# Shaping an antibody against a YokE-like PH domain

A tyrosine sits on a β-strand of this target, a YokE-like PH domain-containing protein, preceded by a glutamate and an arginine and followed by a hydrophobic loop. The binder was an antibody Fv, numbered sequentially along each chain. Every structure and effect reported here came from computational prediction rather than measurement.

Target sequence: MAQLEANLQGDFDEILRELDQTIVNGSASAAIEGESDFYLGDCVCAVRVYERYSMVGGNRLSLSLTLLQAGSQIKLSAITAGGSQAMFFKLNTFGEESFLDVIRATVQKYQV

Starting antibody: VH: EVQLVQSGAEVKKPGASVKVSCKASGYITANSYIYWVRQAPGQGLEWIGEIGLLYGETNFNEKFKSRATLTVDTSTSTAYLELSSLRSEDTAVYYCARMDSDIYWGQGTLVTVSS VL: DIQMTQSPSSLSASVGDRVTITCKASQNVKRFVAWFQQKPGKAPKGLIRSANVLQSGVPSRFSGSGSGTDFTLTISSLQPEDFATYYCQQLEDLPWTFGQGTKVEIK

In silico complex, binder last:
């Protein structure tokens, strides 16, 4: 399992759209598999789950993206996990880090 | 631009082996891999196997696993398919394709197996 | 192995026609279907990936839809350069399997 957390600034919807497009367009095997949006008080939270094929595990990996806005503050959490059949966790770790690498430039663009 | 350039056509006798090359250009990541597909004359597409361009990990169609060898030369970004114990049924155009942000195909390599 | 069944196997159409090609998977492949175009004597060309994502440089008259087991490639207004054979491929689970192809012919 690999993860990336960041504090961001900018327009929440623009950041979310750019992250989504970067993930889906960054690999021919990537696609969105789940979405959830919710509000609690002044806060808005978007959860997105993506899948992509990984040669390393011979199976699909997931990326869970959470974008939370509270007032002017935006926090990102991105977590990847390998397939349940992976026997070589270090090989899966390369695939998981590579999946996160797709969004690193976009995260840096908005990072505080 | 991503380009895949394959080696030239081959004529082989039954029982021989053939080795087809596929040189990839452009940026390479841990997600970059080459898969091999063949197409017999007038027929559809059949996946043979795949190899990662960075680490050389492989997966095979079980149909070919005993006769196919996939290798990569990371210094030249060149993938190789070797198919052994050739039969006339192995006559086909052999394609490499690169999985990247989009899917790109090489120009194809005709392998003819005849006695 | 997951089988991909295309229909029709061939069709005749005129320039300007709307063309629809279907592909059925033998089990759930989620969105992981790609579509390719192949002209005689040429390598396949990527059109659609992940069921509905248009590849770079592909004209907007091409579109894809579907998820699960039923997938469709649509050409909204057929052009002279679109007469070719079209293949689907599933990319959910190994081995990667192709449909049998659909030949789109003039007339």
């Amino acid at each position: 399992m690999a993860q990336l957390e960041a504090n961001l600034q900018g327009d929440f919807d623009e950041i979310l759209r750019e992250l989504d497009q970067t993930i889906v367009n960054g690999s021919a095997s990537a696609a969105i598999e789940g979405e959830s949006d919710f509000y609690l008080g002044d806060c808005v939270c978007a959860v997105r789950v993506y899948e992509r094929y990984s040669m390393v595990g011979g199976n699909r990996l997931s990326l869970s993206l959470t974008l939370l806005q509270a007032g002017s503050q935006i926090k990102l959490s991105a977590i990847t996990a390998g397939g349940s059949q992976a026997m070589f966790f270090k090989l899966n770790t390369f695939g998981e880090e590579s999946f996160l690498d797709v969004i690193r430039a976009t995260v840096q663009k908005y990072q505080v | 631009e991503v380009q895949l350039v394959q080696s030239g056509a081959e004529v082989k006798k039954p029982g021989a082996s053939v080795k087809v090359s596929c040189k990839a250009s452009g940026y390479i990541t841990a997600n970059s891999y080459i898969y091999w597909v063949r197409q017999a004359p007038g027929q559809g597409l059949e996946w043979i196997g795949e190899i990662g361009l960075l680490y050389g990990e492989t997966n095979f169609n079980e149909k070919f696993k005993s006769r196919a060898t996939l290798t990569v030369d990371t210094s030249t970004s060149t993938a190789y398919l070797e198919l052994s114990s050739l039969r006339s049924e192995d006559t086909a155009v052999y394609y490499c394709a690169r999985m990247d942000s989009d899917i790109y195909w090489g120009q194809g390599t005709l392998v003819t197996v005849s006695s | 192995d997951i089988q991909m069944t295309q229909s029709p196997s061939s069709l005749s159409a005129s320039v300007g026609d709307r063309v629809t090609i279907t592909c059925k998977a033998s089990q759930n492949v989620k969105r992981f279907v790609a579509w390719f175009q192949q002209k005689p004597g040429k390598a396949p060309k990527g059109l659609i990936r992940s069921a509905n994502v248009l590849q770079s440089g592909v004209p907007s008259r091409f579109s894809g839809s579907g998820s699960g087991t039923d997938f469709t490639l649509t050409i909204s207004s057929l052009q002279p350069e679109d007469f070719a054979t079209y293949y689907c491929q599933q990319l959910e689970d190994l081995p990667w399997t192709f449909g049998q192809g659909t030949k789109v012919e003039i007339k």

The starting antibody, which served as the initial lead, could not be placed reliably on the target.

## 1. Light-chain S50L

S50L put a larger, nonpolar side chain in CDR-L2, where Ser50 had no assignable contacts. With this substitution, predicted engagement was impaired. The mutant also lacked a reliable pose, leaving no contacts to explain the drop, and was set aside.

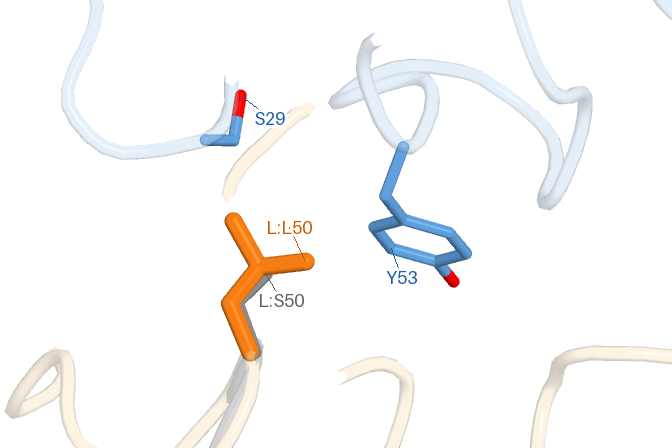
Light-chain S50L with target Ser29 and Tyr53, the old binder overlaid on the new pose (old side chain gray, new orange, target blue). Here and below, any dashes link polar atoms that lie close in one sampled model; the description keeps to bonds found in a majority of the models.

## 2. Heavy-chain N31Q + G52A and light-chain S50R + L94N

These substitutions spanned CDR-H1, H2, L2 and L3, at positions with no known contacts. Together they pushed predicted binding downward. The placement remained uncertain, no substitution could be singled out, and the current lead stayed.

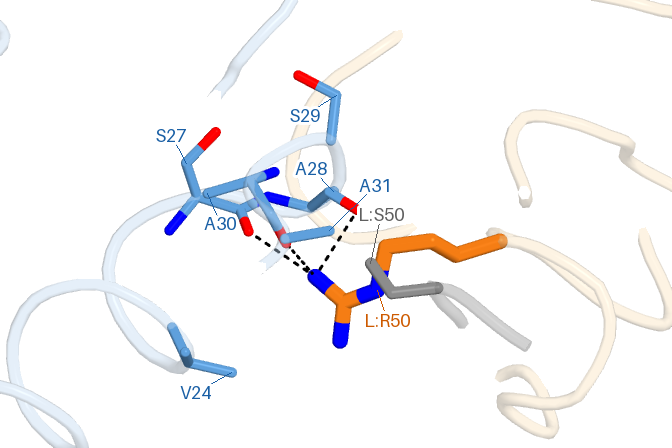
Light-chain S50R with target Val24 and Ser27 through Ala31.

## 3. Heavy-chain A30G + E57F

A30G removed a methyl group in CDR-H1, and E57F traded an acid for a ring in CDR-H2. Neither original residue had a defined partner. This mutant was a weaker predicted binder than the current lead. It was dropped, with no dependable structure to suggest a cause.

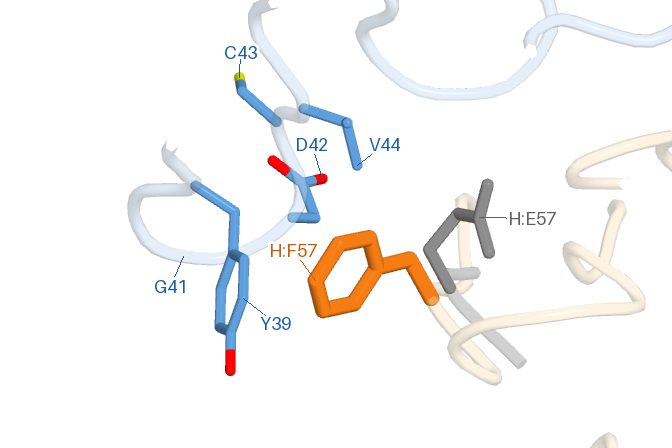
Heavy-chain E57F with target Tyr39 and Gly41 through Val44, the old binder overlaid on the new pose.

## 4. Light-chain E92L

E92L removed a negative charge from CDR-L3, where Glu92 had no assignable contacts. Once the antibody took it on, predicted engagement was enhanced, and the mutant became the current lead. A credible pose emerged, with Leu92 grazing target Glu51 and Arg60. Leucine may have relieved repulsion from Glu51 while offering a nonpolar surface to the arginine's aliphatic stem.

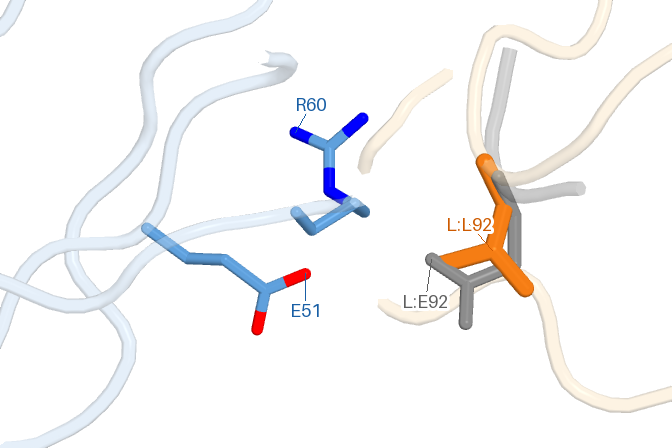
Light-chain E92L with target Glu51 and Arg60.

## 5. Light-chain F32H + W96S

Phe32 in CDR-L1 lay against target Ser29, Ala31, Glu33, Glu51 and Arg60, while Trp96 in CDR-L3 rested on target Tyr53. F32H + W96S drove predicted binding sharply downward and was discarded. The pose dissolved, plausibly because smaller, more polar residues could not supply the same broad packing surfaces, though their separate effects were unknown.

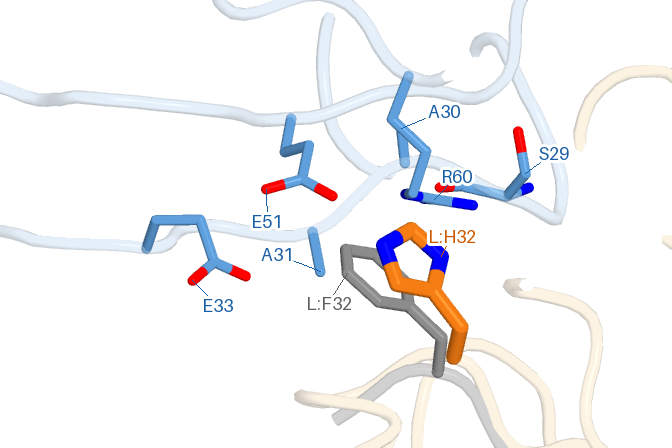
Light-chain F32H overlaid on the earlier pose, with target Ser29, Ala30, Ala31, Glu33, Glu51 and Arg60.

## 6. Heavy-chain I51E + Y55P + D100L + S101N

In CDR-H2, Ile51 brushed target Met55 and Tyr55 leaned on target Phe94. In CDR-H3, Asp100 and Ser101 hydrogen-bonded to target Ala28, backbone to backbone. The mutant was predicted to bind far more weakly than the current lead, which was kept. No reliable pose survived. A charge beside methionine, a proline replacing a ring, or a reshaped CDR-H3 could each have contributed.

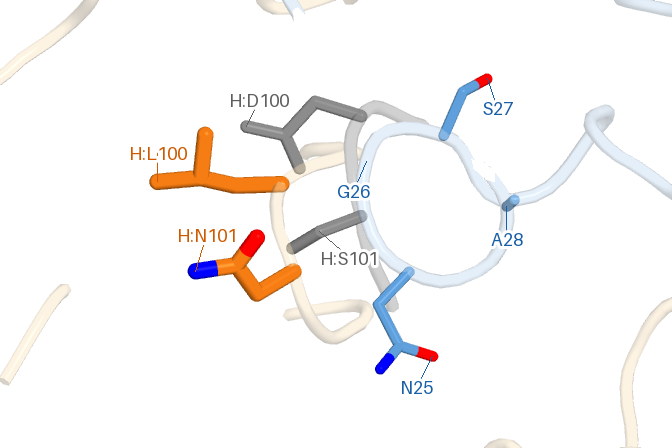
Heavy-chain D100L + S101N overlaid on the earlier pose, with target Asn25 through Ala28.

## 7. Light-chain R31K

Arg31 in CDR-L1 contacted target Ala31 and hydrogen-bonded to the backbone of target Ile32. With lysine in its place, predicted engagement was essentially preserved, and the current lead stayed. Lys31 only skimmed those residues, suggesting that the arginine's hydrogen bond contributed little.

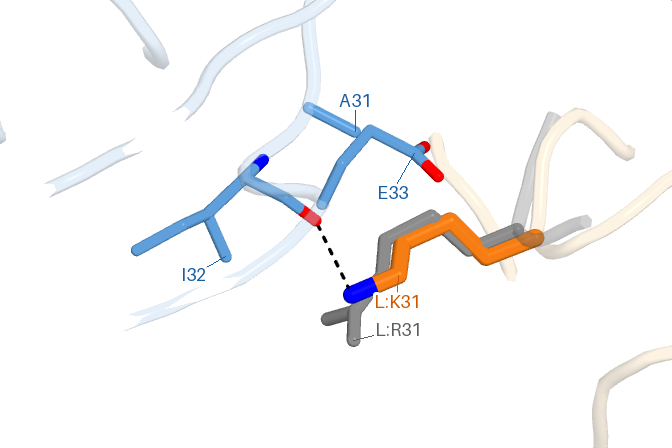
Light-chain R31K with target Ala31, Ile32 and Glu33.

## 8. Heavy-chain I51V + S101G

These substitutions trimmed Ile51, which brushed target Met55, and Ser101, whose backbone bonded to target Ala28. The pair nudged the design onto a new footing: predicted binding went plainly upward, and the mutant became the current lead.

Val51 still brushed Met55, while Gly101 bonded to the backbones of target Gly26 and Ala28. Heavy-chain Asp100 lost its bond to Ala28, but heavy-chain Met99 gained backbone bonds to target Ser27 and Ala28, and light-chain Leu94 settled against target Tyr53. Glycine's flexibility may have let CDR-H3 fit this loop more closely, although neither substitution was tested alone.

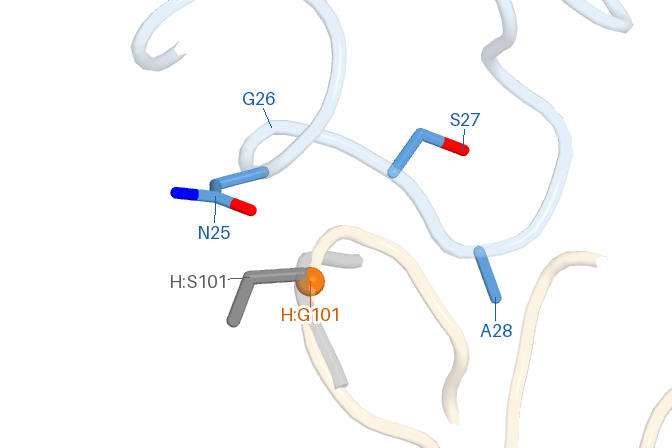
Heavy-chain S101G with target Asn25 through Ala28.

## 9. Heavy-chain E50F + light-chain L92F

Heavy-chain Glu50 in CDR-H2 hydrogen-bonded to target Tyr53 and pressed against it and Met55. Light-chain Leu92 now lay along target Arg60, bonding to it through its own backbone. The double mutant was a far weaker predicted binder and was not kept. It had no trustworthy pose. Phenylalanine could not replace the glutamate's hydrogen bond, and either ring may have crowded the interface.

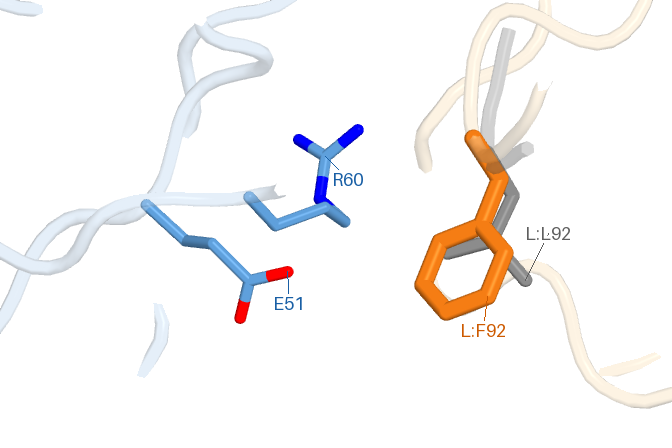
Light-chain L92F with target Glu51 and Arg60.

## 10. Heavy-chain T29R + A30N + N31D + E57I

In CDR-H1, Thr29 had no steady partner, Ala30 touched target Phe94, and Asn31 touched target Arg52. Glu57 in CDR-H2 lay against target Met55 and Val56. With these substitutions, predicted engagement was enhanced, and all were carried into the current lead.

Asp31 formed a salt bridge with Arg52 and contacted target Ser98, while Asn30 stayed on Phe94. Ile57 kept Met55 and Val56 and also reached target Leu91. Arg29 bonded to the backbone of target Gly26, though it sat near the like-charged Arg52. Charge pairing and a better hydrophobic match were plausible gains, but the credit belonged to the set.

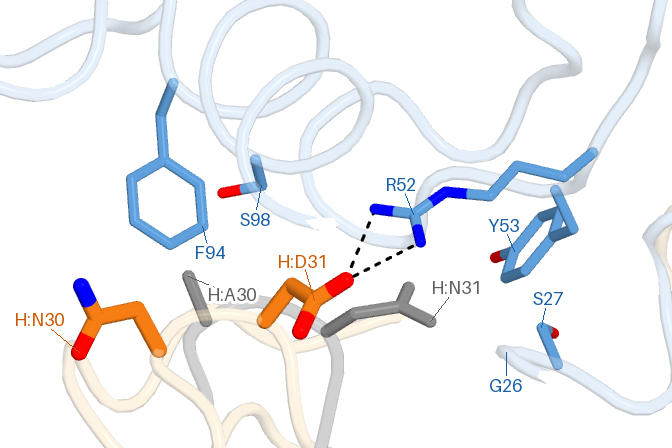
Heavy-chain A30N + N31D with target Gly26, Ser27, Arg52, Tyr53, Phe94 and Ser98.

## 11. Heavy-chain Y55F + light-chain F32I

Heavy-chain Tyr55 rested on target Phe94, and light-chain Phe32 covered target Ser29, Ala31, Glu51 and Arg60. Replacing both sent predicted binding steeply downward, so the current lead stood.

Phe55 still met Phe94, but Ile32 no longer reached Glu51 or Arg60. Heavy-chain Met99 and Gly101 lost their backbone-to-backbone bonds with the target, and light-chain Lys30 touched target Glu33 while lying near the like-charged Arg60. The interface appeared to have shifted, and either substitution could have been responsible.

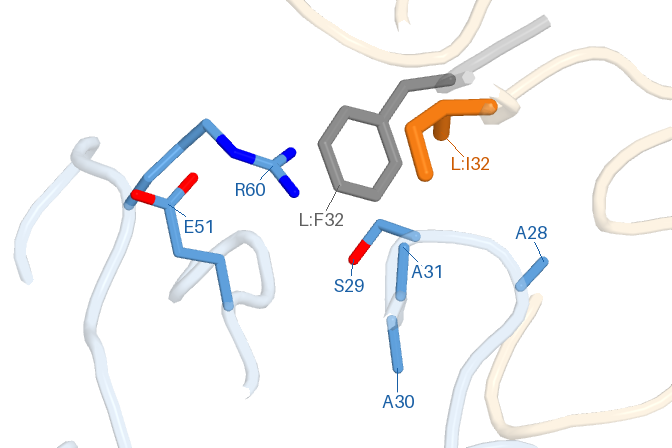
Light-chain F32I with target Ala28 through Ala31, Glu51 and Arg60.

## 12. Heavy-chain Y33Q + G52N and light-chain K30I + L92Y

Heavy-chain Tyr33 in CDR-H1 contacted target Tyr53 and Met55, and heavy-chain Gly52 grazed Met55. Light-chain Lys30 in CDR-L1 formed salt bridges with target Glu33 and Glu51, while light-chain Leu92 held target Arg60. This mutant was predicted to be much weaker than the current lead and was rejected. Its placement became uncertain, perhaps from the combined loss of a ring and a complementary charge, along with added bulk elsewhere.

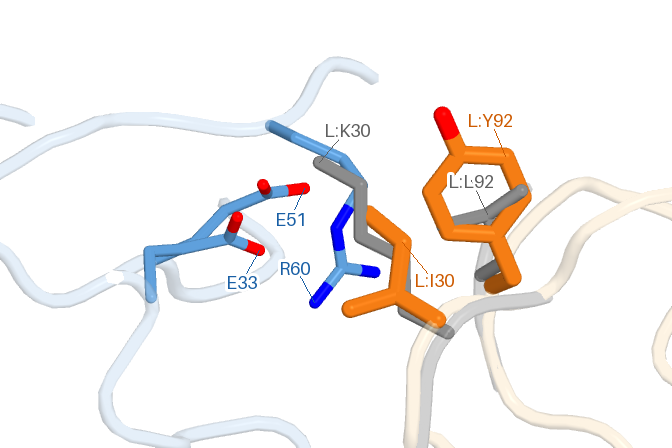
Light-chain K30I + L92Y with target Glu33, Glu51 and Arg60.

## 13. Light-chain F32E + S50W

Phe32 covered target Ser29, Ala31, Glu51 and Arg60, and Ser50 hydrogen-bonded to the backbone of target Ala28 and Ala30. With F32E + S50W, predicted engagement was severely impaired, and the pair was dropped. No credible pose remained. Glu32 may have been repelled by Glu51, and tryptophan may not have fitted in the serine's place.

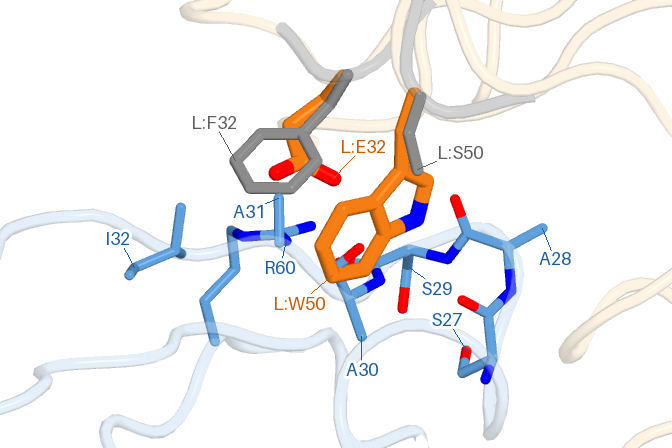
Light-chain F32E + S50W overlaid on the earlier pose, with target Ser27 through Ile32 and Arg60.

## 14. Heavy-chain Y55F

Alone, Y55F removed just the hydroxyl from the ring resting on target Phe94. It pushed predicted binding far downward, and tyrosine was retained.

Phe55 touched target Val56 and Leu91 as well as Phe94. However, heavy-chain Asn59 and Gly101 lost their bonds to the backbones of target Met55 and Gly26, respectively, and light-chain Leu91 left target Ala28. The ring may have slid toward the hydrophobic patch and shifted the antibody, though the contacts showed no direct role for the hydroxyl. This substitution could have accounted for mutant 11's decline without F32I.

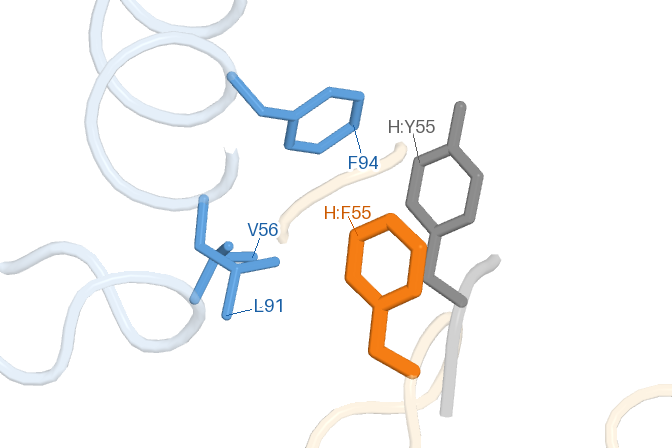
Heavy-chain Y55F with target Val56, Leu91 and Phe94.

## 15. Light-chain S50W

S50W by itself replaced the serine bonded to the backbone of target Ala28 and Ala30. The mutant was a far weaker predicted binder than the current lead and was discarded. The pose was lost even with light-chain Phe32 intact, so F32E was not needed to explain mutant 13. The position probably called for a small hydrogen-bonding residue, consistent with the earlier results for leucine and, in combination, arginine.

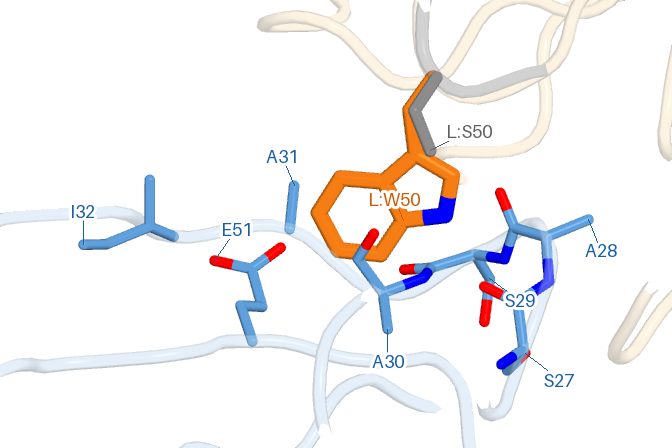
Light-chain S50W overlaid on the earlier pose, with target Ser27 through Ile32 and Glu51.

## 16. Heavy-chain Y33F

Y33F removed the hydroxyl from the CDR-H1 ring lying against target Tyr53 and Met55. Predicted engagement was enhanced, and the mutant became the current lead. Phe33 kept the same partners, so the contacts did not explain the gain. Perhaps the hydroxyl had been partly buried without a hydrogen-bonding partner.

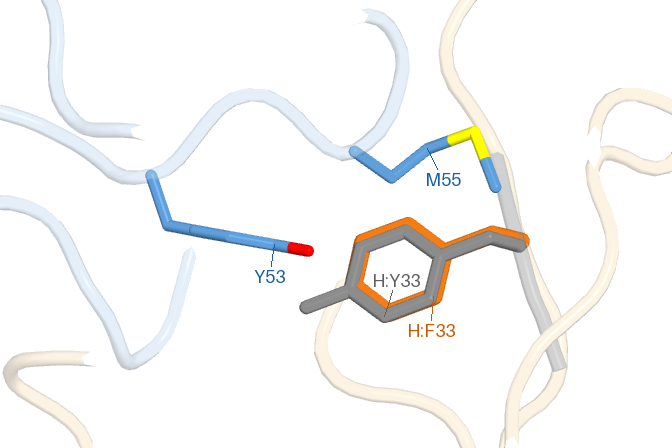
Heavy-chain Y33F with target Tyr53 and Met55.

## The resulting design

Mutant 16 was the best overall, carrying heavy-chain T29R + A30N + N31D + Y33F + I51V + E57I + S101G and light-chain E92L. Its predicted binding far exceeded that of the starting antibody, although the modelled interface was only moderately confident.

Final antibody: VH: EVQLVQSGAEVKKPGASVKVSCKASGYIRNDSFIYWVRQAPGQGLEWIGEVGLLYGITNFNEKFKSRATLTVDTSTSTAYLELSSLRSEDTAVYYCARMDGDIYWGQGTLVTVSS VL: DIQMTQSPSSLSASVGDRVTITCKASQNVKRFVAWFQQKPGKAPKGLIRSANVLQSGVPSRFSGSGSGTDFTLTISSLQPEDFATYYCQQLLDLPWTFGQGTKVEIK

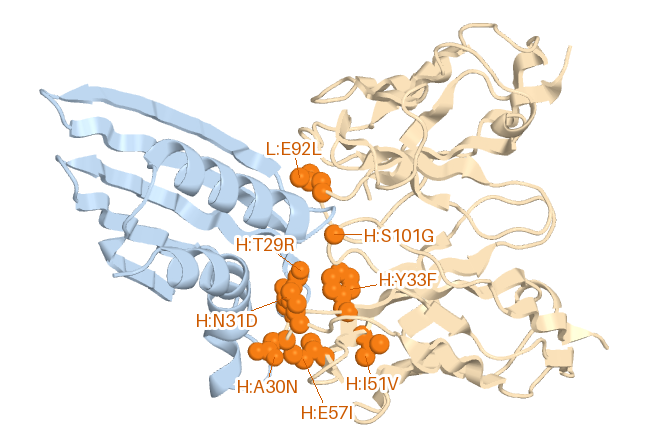
The final complex, with the target pale blue, the antibody pale orange and side chains differing from the start as orange spheres.

## What the target wanted from a binder

Around target Tyr53, Met55 and Val56, the predictions favored nonpolar cover from heavy-chain Phe33 and Ile57 and light-chain Leu94 and Trp96, with heavy-chain Glu50 and Asn59 hydrogen-bonding to the tyrosine. Against target Phe94, they preferred tyrosine to phenylalanine at heavy-chain position 55.

The target loop from Gly26 to Ala30 offered mainly backbone. It suited small residues, light-chain Ser50 and heavy-chain Gly101, alongside the backbone of heavy-chain Met99.

The favored designs also matched charges, pairing heavy-chain Asp31 with target Arg52 and light-chain Lys30 with target Glu51. Light-chain Phe32 spread across target Glu51 and Arg60, and light-chain Leu92 lay along the arginine.

The clearest things to avoid, according to the predictions, were bulk at light-chain position 50, glutamate at light-chain position 92 and loss of the heavy-chain Tyr55 hydroxyl. Replacing light-chain Phe32 or putting a ring at light-chain position 92 also looked risky, but those changes were only tried in combination.